A minibinder for an archaeal class IV adenylate cyclase

The target is a class IV adenylate cyclase from Archaea, or possibly one domain of it. The binding site spans a glutamate-rich helix, the loop leading into it, and neighbouring strands that mix charged and hydrophobic side chains.

Target sequence: MLEIEAKARVRDLSEIEEKLVELKAEFIKEEEQEDLYFNHACRDFSKTDEALRLRKVGEKTFLTYKGAKIEKLTKTREEYEVEVDNFNNAKKILEKLGFKEVVKVKKKRRYFRLKEYLVYLDEVQKLGSFVEIEKKANEYDPKELIEFLKALGAEDIERRSYLELLLSESL

The binder is an 80-residue miniprotein that meets this site with three strands and a loop.

Starting binder sequence: MSAELRAEILAEIRRLIAKYGADPDLRLFMRVSLYKNGRGFLRFAYQRGDELSSKYIARLTPADAEEMKAVGEELIREAQ

Co-folded model of the target and the binder:
């Protein structure tokens, strides 16, 4: 299954929310997310362009795998996600299999729906503000996503994940 | 908070109670988005089982935004 995604860096998320109000987007929720990203000595995800993460949102935990980016214009990837009922045990299982935590990403995310898209307004610790859009499809047009971001006022396209951005700053 | 904003919030709460108030699974929420530049956005939301919907009500001043988080439940009680 593909999740078609694009992201842009923005200076001021309130201007993006103004636009979403004008377009009558539906607000869904706001949440704080804490993501622990893992790597493995025998399969270096920084070289394969993969990601493995545990995400904590309140009392819920999600285990997510993301494959390498499949095209040049957006951050679209193959993605598999499951909810797990015990964060600590999931972390221990990964550690016993040889994975090690390498980066923690903390953010506040506001979720909107506009037509077939999910729109995320992200305030990311250490990185700043971003808008991300997403839809699930078997076929996709990356130019469509980029044009939609531009229509929201978000033209500074960022293809790197938050994981990649944080790793590049830790030189 | 202005009297006009308070009246608008109460009118929306009363509208939803009139429409869905017999539903024992109805949950009502005030939602505020607050940004560092002082801009705030007020929404009123309801949940009925798995159905979640929200409606934009008003922009908030910085003073209103700070106050609204404290008084949301009070306004819901008053509307009932």

All structures and effects on binding described here come from computation, not from measurement. Each mutant is made from the running best, initially the starting binder, and is compared with it.

1. What happens when Arg43Asp reverses a charge on the binder's second strand? The modelled interface deteriorates sharply. Arg43 forms a salt bridge with the target's Glu17 and rests against its Phe27 and Phe112, whereas the mutant cannot be placed reliably on the target. Aspartate is probably too short to reach the aromatic rings, and it would face a glutamate of like charge.

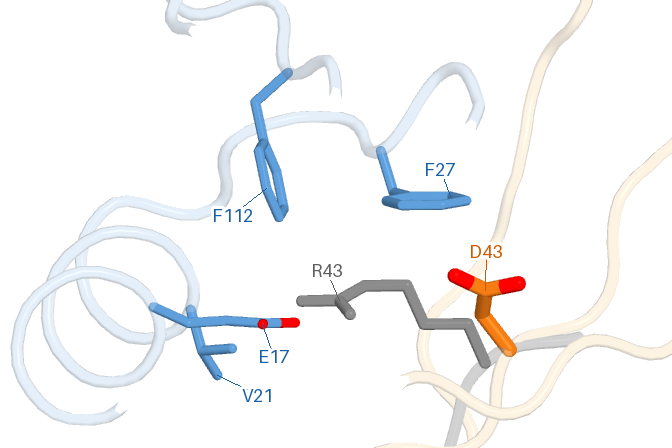
Arg43Asp laid onto the earlier design's pose, with the old side chain in gray, the new one in orange, and target Glu17, Val21, Phe27 and Phe112 in blue. Each close-up shows one of several predicted models, with close polar atoms joined by dashes; the text follows the consensus of the predictions, so the two can differ.

2. How does Phe41Tyr, which adds a hydroxyl to a ring on the same strand, affect the design? This mutant is a far poorer predicted binder. Phe41 lies along the target helix against Ser14, Glu17, Glu18 and Val21. With tyrosine no dependable binding geometry emerges, perhaps because this snug site lacks room or a hydrogen-bond partner for the hydroxyl.

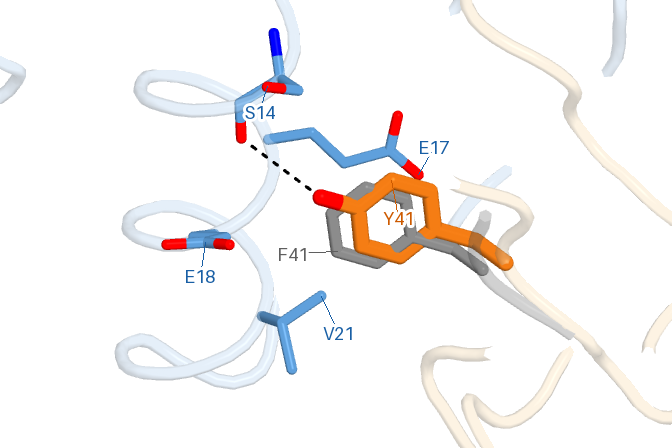
Phe41Tyr beside target Ser14, Glu17, Glu18 and Val21.

3. What does Arg39Glu do at the start of the second strand? Predicted binding is reduced. Arg39 leans on the target's Ser14 and hydrogen-bonds to it, while the mutant's placement is too uncertain to assign contacts. Repulsion from the target's nearby Glu15 and Glu18 is a plausible cause.

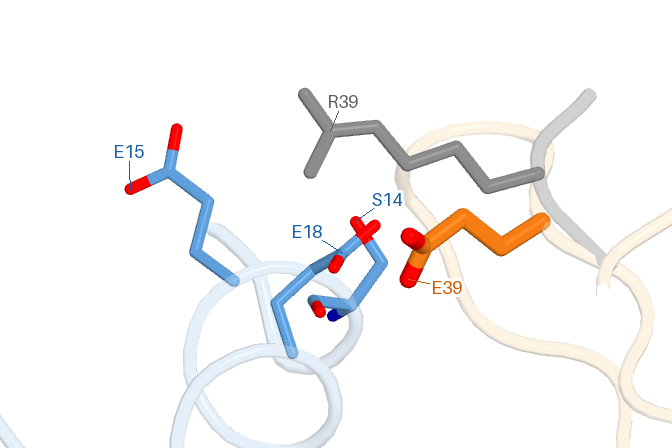
Arg39Glu laid onto the earlier design's pose, with target Ser14, Glu15 and Glu18.

4. What follows when Tyr56Ala trims a third-strand side chain to a methyl group? The mutation is predicted to impair binding severely. Tyr56 covers the target's Val21, and without the ring the model finds no convincing arrangement of the two proteins. Alanine presumably leaves this hydrophobic spot on the helix exposed.

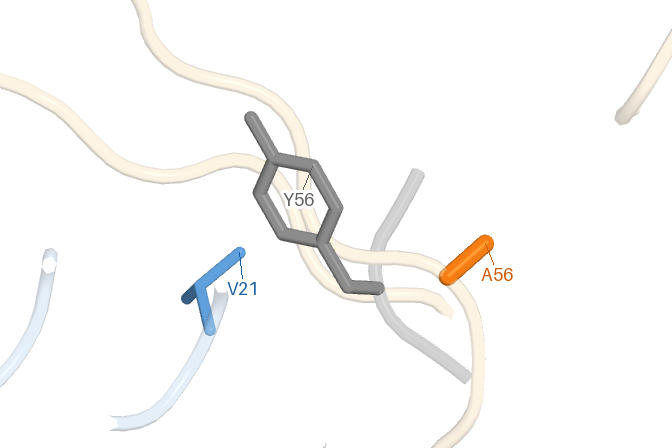
Tyr56Ala opposite target Val21.

5. Does it matter if Leu52Ile moves a side-chain branch on the third strand? The modelled interface improves, and this mutant becomes the running best. Both side chains only graze the target's Glu26 and Ile28, so direct contacts do not explain the gain. Elsewhere, binder Arg31 gains a hydrogen bond to the backbone of target Ile28, and binder Arg43 loses its contact with target Phe112. Beta-branched residues such as isoleucine favor strands, which may help set the local shape.

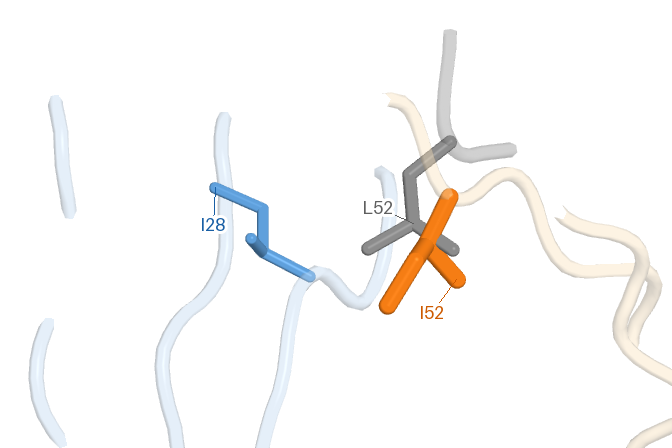
Leu52Ile near target Ile28.

6. What is the effect of Arg31Leu, which puts a hydrophobic residue in place of a charge on the first strand? Predicted binding is essentially unchanged, and the running best keeps Arg31. Leucine still sits against the target's Phe27 but cannot hydrogen-bond to its Ile28 backbone. Binder Ser33 also loses its bond to target Glu17 and its packing against target Arg110. The nonpolar part of the side chain seems sufficient at position 31.

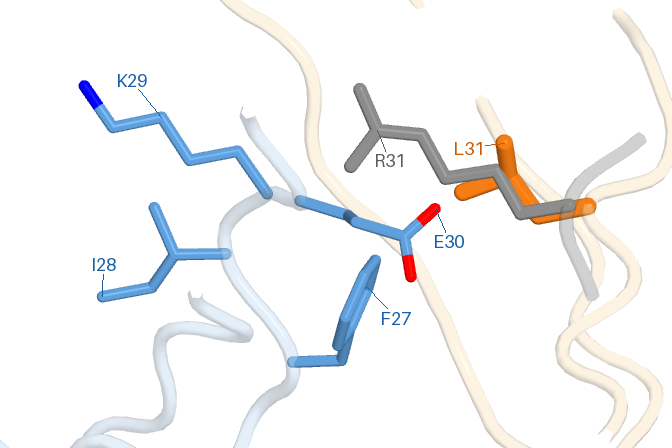
Arg31Leu with target Phe27, Ile28, Lys29 and Glu30.

7. How does the design respond to Ser53His on the third strand? The result is a better predicted binder, and the mutation is carried forward with Leu52Ile. Serine scarcely reaches the target's Glu26, while histidine both lies against it and hydrogen-bonds to it. Next door, binder Ser54 gains a backbone hydrogen bond to target Glu26 and packing against target Phe27, although binder Arg31 gives up its bond to the target backbone. The longer reach of histidine probably helps fasten the third strand to this edge of the site.

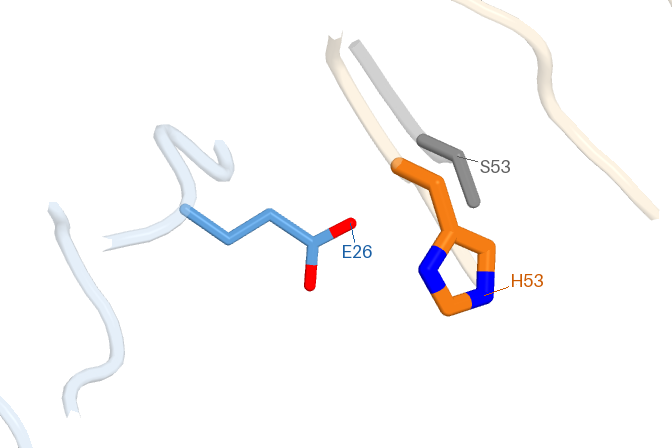
Ser53His next to target Glu26.

8. What comes of lengthening a polar side chain on the first strand with Ser33Gln? Predicted binding is greatly reduced. Serine hydrogen-bonds to the target's Glu17 and touches its Arg110. Glutamine keeps that touch but switches its hydrogen bond to the arginine. Binder Tyr35 stops packing against both residues, binder Leu34 loses its backbone bond to target Arg110, and binder Arg43 ends up near that same positive charge. The larger side chain appears to disturb a closely fitted polar network.

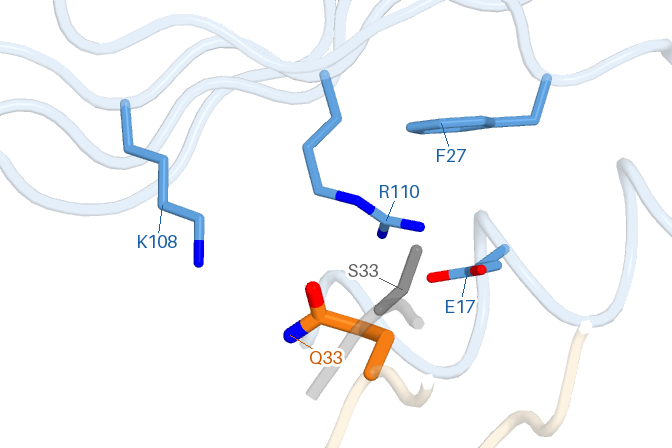
Ser33Gln among target Glu17, Phe27, Lys108 and Arg110.

9. How does Phe41Tyr fare now that the binder carries Ile52 and His53? Once again the modelled interface deteriorates badly. The phenylalanine's fit against target Ser14, Glu17, Glu18 and Val21 gives way to a complex with no trustworthy orientation. The same result in both backgrounds suggests that the difficulty lies with the hydroxyl itself.

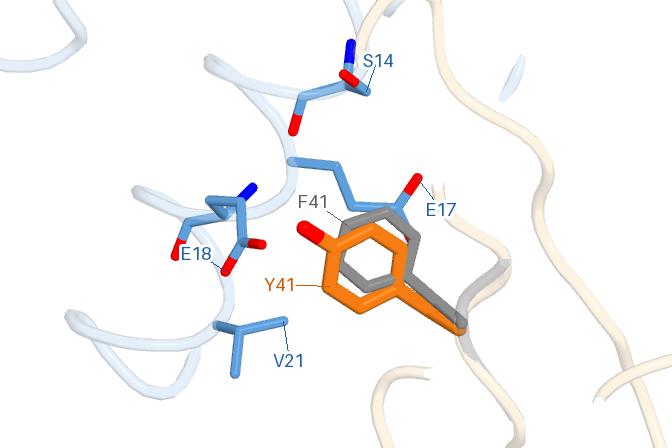
Phe41Tyr laid onto the earlier design's pose, with target Ser14, Glu17, Glu18 and Val21.

10. What if Arg59Lys exchanges one basic residue for another on the third strand? Predicted binding stays about the same, so Arg59 remains. Lysine reproduces both the packing and the salt bridge with the target's Glu18. A positive charge on a long, flexible stem apparently serves in either form.

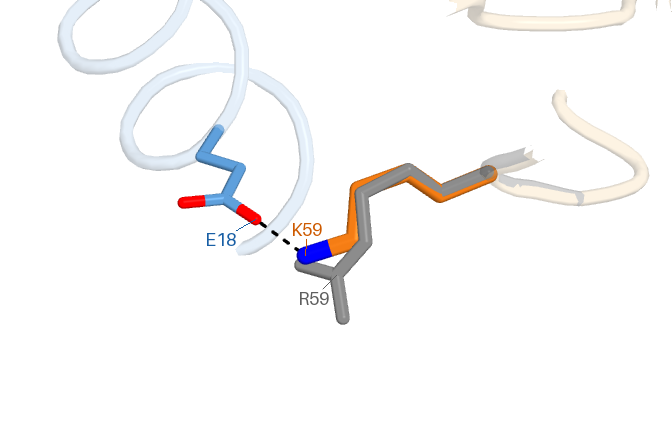
Arg59Lys facing target Glu18.

11. What does Tyr56Ser, which keeps a hydroxyl but removes the ring, do to the interface? It makes a much poorer predicted binder. Serine hydrogen-bonds to the target's Glu17, but the packing on its Val21 is gone. Binder Ser33 leaves target Glu17 and Arg110 for target Glu30, and binder Tyr35 no longer packs against that Glu17. The backbone of binder Lys36 bonds to target Glu123, while binder Arg43 nears the like charge of target Arg110. Together with the alanine mutant, this suggests that the ring is what counts, and that new polar contacts do not make up for it.

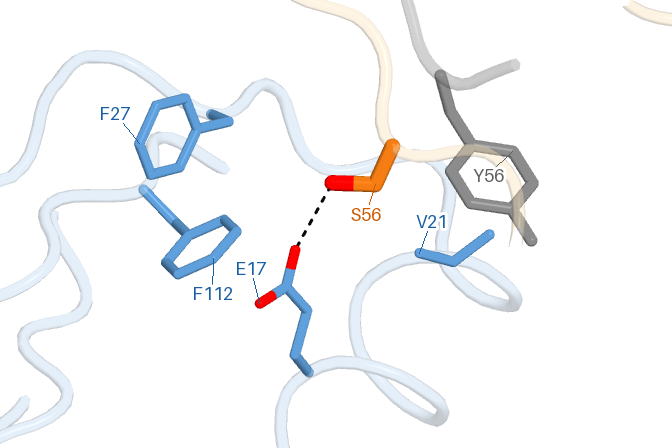
Tyr56Ser with target Glu17, Val21, Phe27 and Phe112.

12. What happens when Tyr35Gly removes a side chain from the first strand? Predicted binding falls steeply. Tyr35 nestles among the target's Leu13, Ser14, Glu17 and Arg110 and hydrogen-bonds to the last two, linking the helix and strand portions of the site. The glycine mutant has no well-defined position on the target. It probably leaves a cavity, and it may loosen the strand as well.

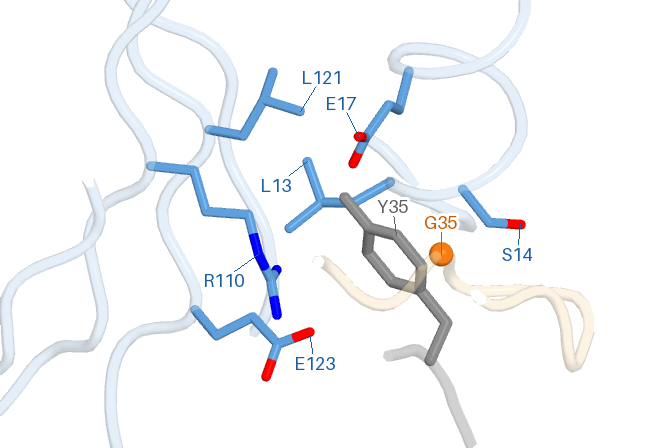
Tyr35Gly laid onto the earlier design's pose, with target Leu13, Ser14, Glu17, Arg110, Leu121 and Glu123.

13. How does Leu34Glu play out at a position that meets the target through its backbone? It is predicted to impair binding strongly. The backbone hydrogen bond to target Arg110 survives, so the residue's own contact does not account for the result. Elsewhere, binder Ser33 loses its bond to target Glu17, and binder Ser54 loses its backbone bond to target Glu26. Neighbours in a strand point opposite ways, so leucine may face the binder's core, where a charge could distort the sheet.

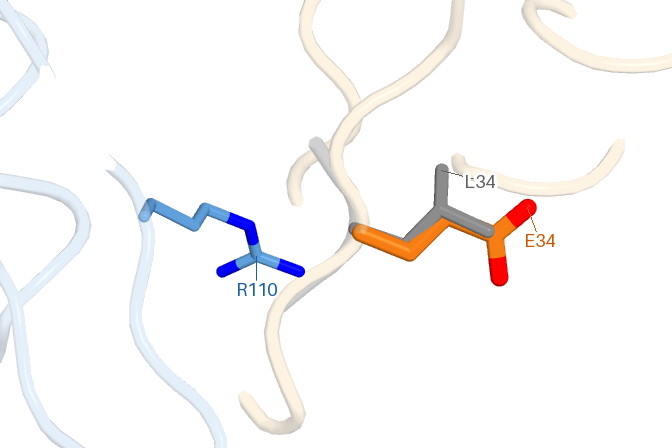
Leu34Glu alongside target Arg110.

14. What results when Asn37Asp turns an amide into an acid in the binder's loop? The modelled interface deteriorates markedly. Asparagine hydrogen-bonds to the target's Asp12 and Ser14. Aspartate keeps the bond to the serine but lacks the amide's donor group, and it brings a negative charge close to target Asp12. Packing against target Glu18 also passes from binder Arg59 to binder Arg39. The likeliest cause of the loss is the trade of a hydrogen bond for repulsion.

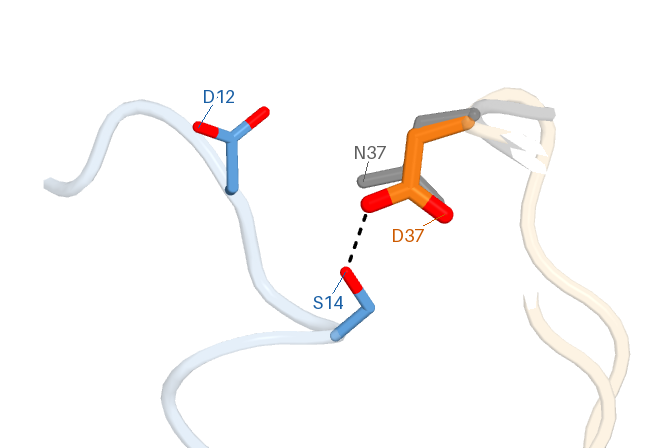
Asn37Asp near target Asp12 and Ser14.

15. What about Tyr35Val, which places a compact hydrophobic residue on the first strand? This mutant is a far poorer predicted binder. The tyrosine's packing and its hydrogen bonds to target Glu17 and Arg110 give way, as with glycine, to an unresolved binding mode. Valine suits strands well, so the shared problem is more likely the missing ring and hydroxyl than a flexible backbone.

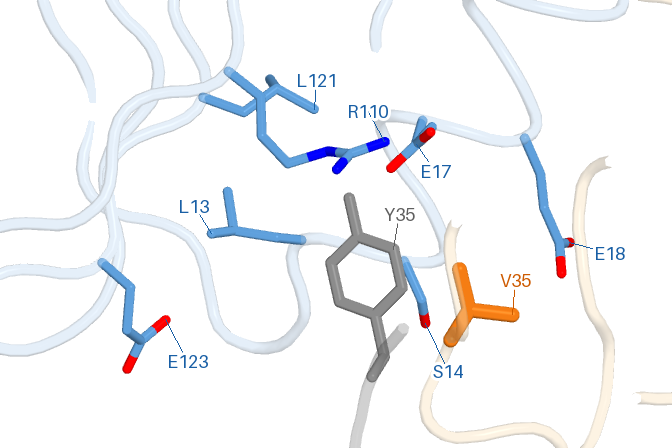
Tyr35Val with target Leu13, Ser14, Glu17, Glu18, Arg110, Leu121 and Glu123.

16. What does His53Asp do on the third strand? Predicted binding is heavily reduced. Histidine's packing and hydrogen bond with target Glu26 are replaced by a close approach of negative charges. The effect seems to spread across the sheet, since binder Ser33 loses its contacts with target Glu17 and Arg110, and binder Leu34 loses its backbone bond to that arginine. Repulsion probably shifts the way the binder sits.

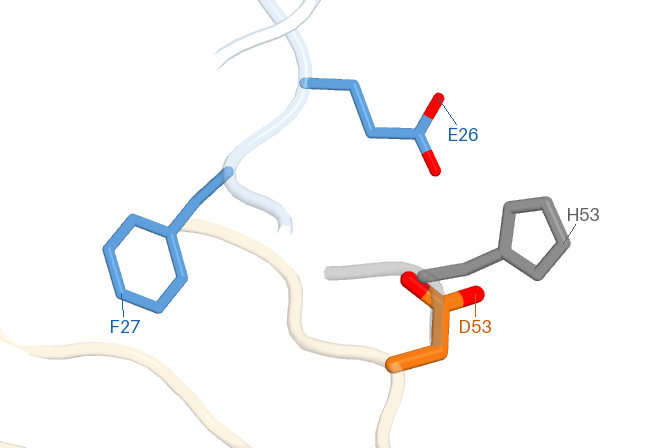
His53Asp beside target Glu26 and Phe27.

17. How does Phe41Val, a smaller but still nonpolar choice, perform on the second strand? The mutation is predicted to impair binding greatly. Phenylalanine spans the target helix from Ser14 to Val21, while the valine mutant cannot be positioned with any certainty. Considered alongside the tyrosine mutants, this points to a site that needs both the reach of a ring and a nonpolar tip.

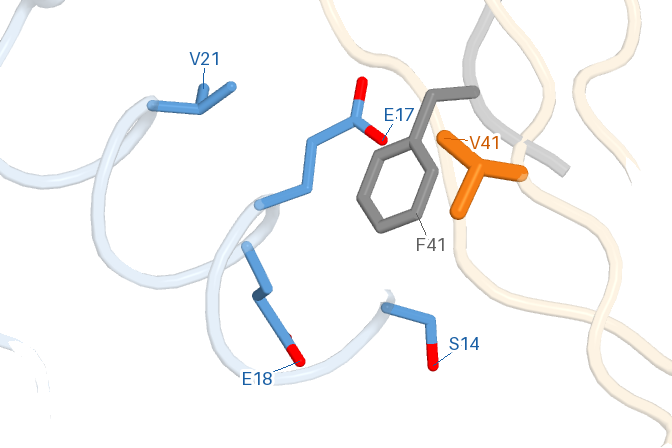
Phe41Val with target Ser14, Glu17, Glu18 and Val21.

18. What happens when Arg43Tyr replaces a charged side chain with an aromatic one on the second strand? Predicted binding is improved, and the mutant becomes the running best. The salt bridge to target Glu17 becomes a hydrogen bond, contact with target Phe27 persists, and the ring also reaches target Val21. Binder Ser33 now touches target Phe27 and hydrogen-bonds to target Arg110 instead of packing against it, and binder Ile52 settles against target Ile28. In exchange, binder Tyr35 loses its bond to target Arg110, and binder Arg39 loses a salt bridge to target Glu18. Unlike aspartate, tyrosine can cover the hydrophobic patch while donating a hydrogen bond, which seems to matter more here than a positive charge.

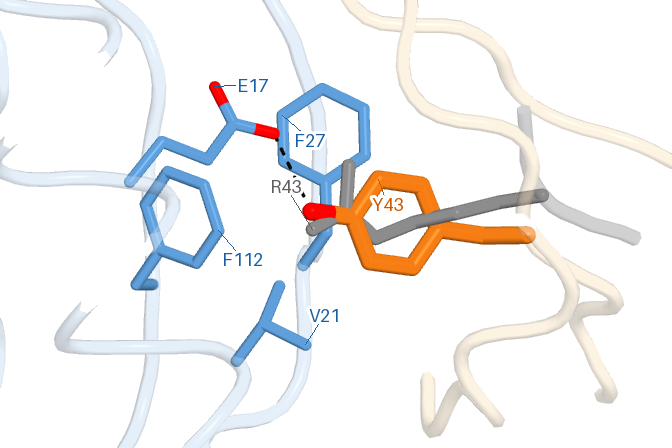
Arg43Tyr with target Glu17, Val21, Phe27 and Phe112.

The best design overall carries Leu52Ile, Ser53His and Arg43Tyr. It is a far better predicted binder than the start, and its interface is modelled with confidence.

Final binder sequence: MSAELRAEILAEIRRLIAKYGADPDLRLFMRVSLYKNGRGFLYFAYQRGDEIHSKYIARLTPADAEEMKAVGEELIREAQ

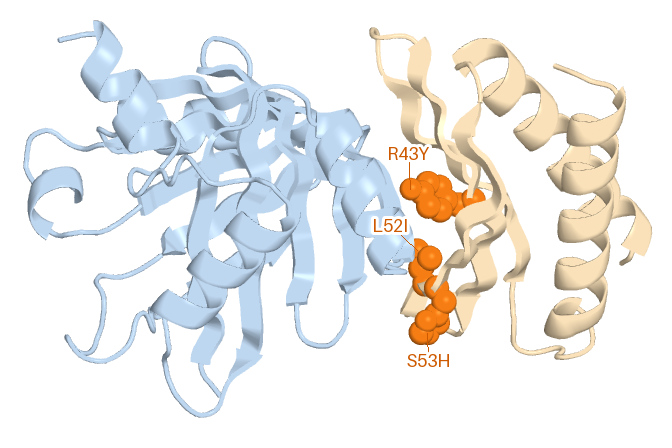
The whole final complex, with the target in pale blue, the binder in pale orange, and the side chains that differ from the start as orange spheres.

Against this target, the predictions favor a sheet that presents aromatic side chains to the helix and the strands beside it. Binder Tyr35 fits between target Leu13, Ser14, Glu17 and Arg110, binder Phe41 lies along the helix, and binder Tyr56 covers target Val21. At binder position 43, tyrosine is preferred, joining the target's Val21 and Phe27 while hydrogen-bonding to its Glu17.

Around these rings, the predictions favor hydrogen-bond donors of suitable size: a small serine at binder position 33 for target Glu17, asparagine at 37 for target Asp12, and histidine at 53 for target Glu26. The binder's Leu34 and Ile52 may help mainly by supporting its strands. There is more freedom at binder position 31, where leucine does about as well as arginine, and at 59, where either lysine or arginine pairs with target Glu18.

The predictions disfavor small side chains at binder positions 35, 41 and 56, a hydroxyl on the ring at 41, and the longer glutamine at 33. They also disfavor acidic residues at binder positions 34, 37, 39, 43 and 53, most of which lie close to the target's own carboxylates.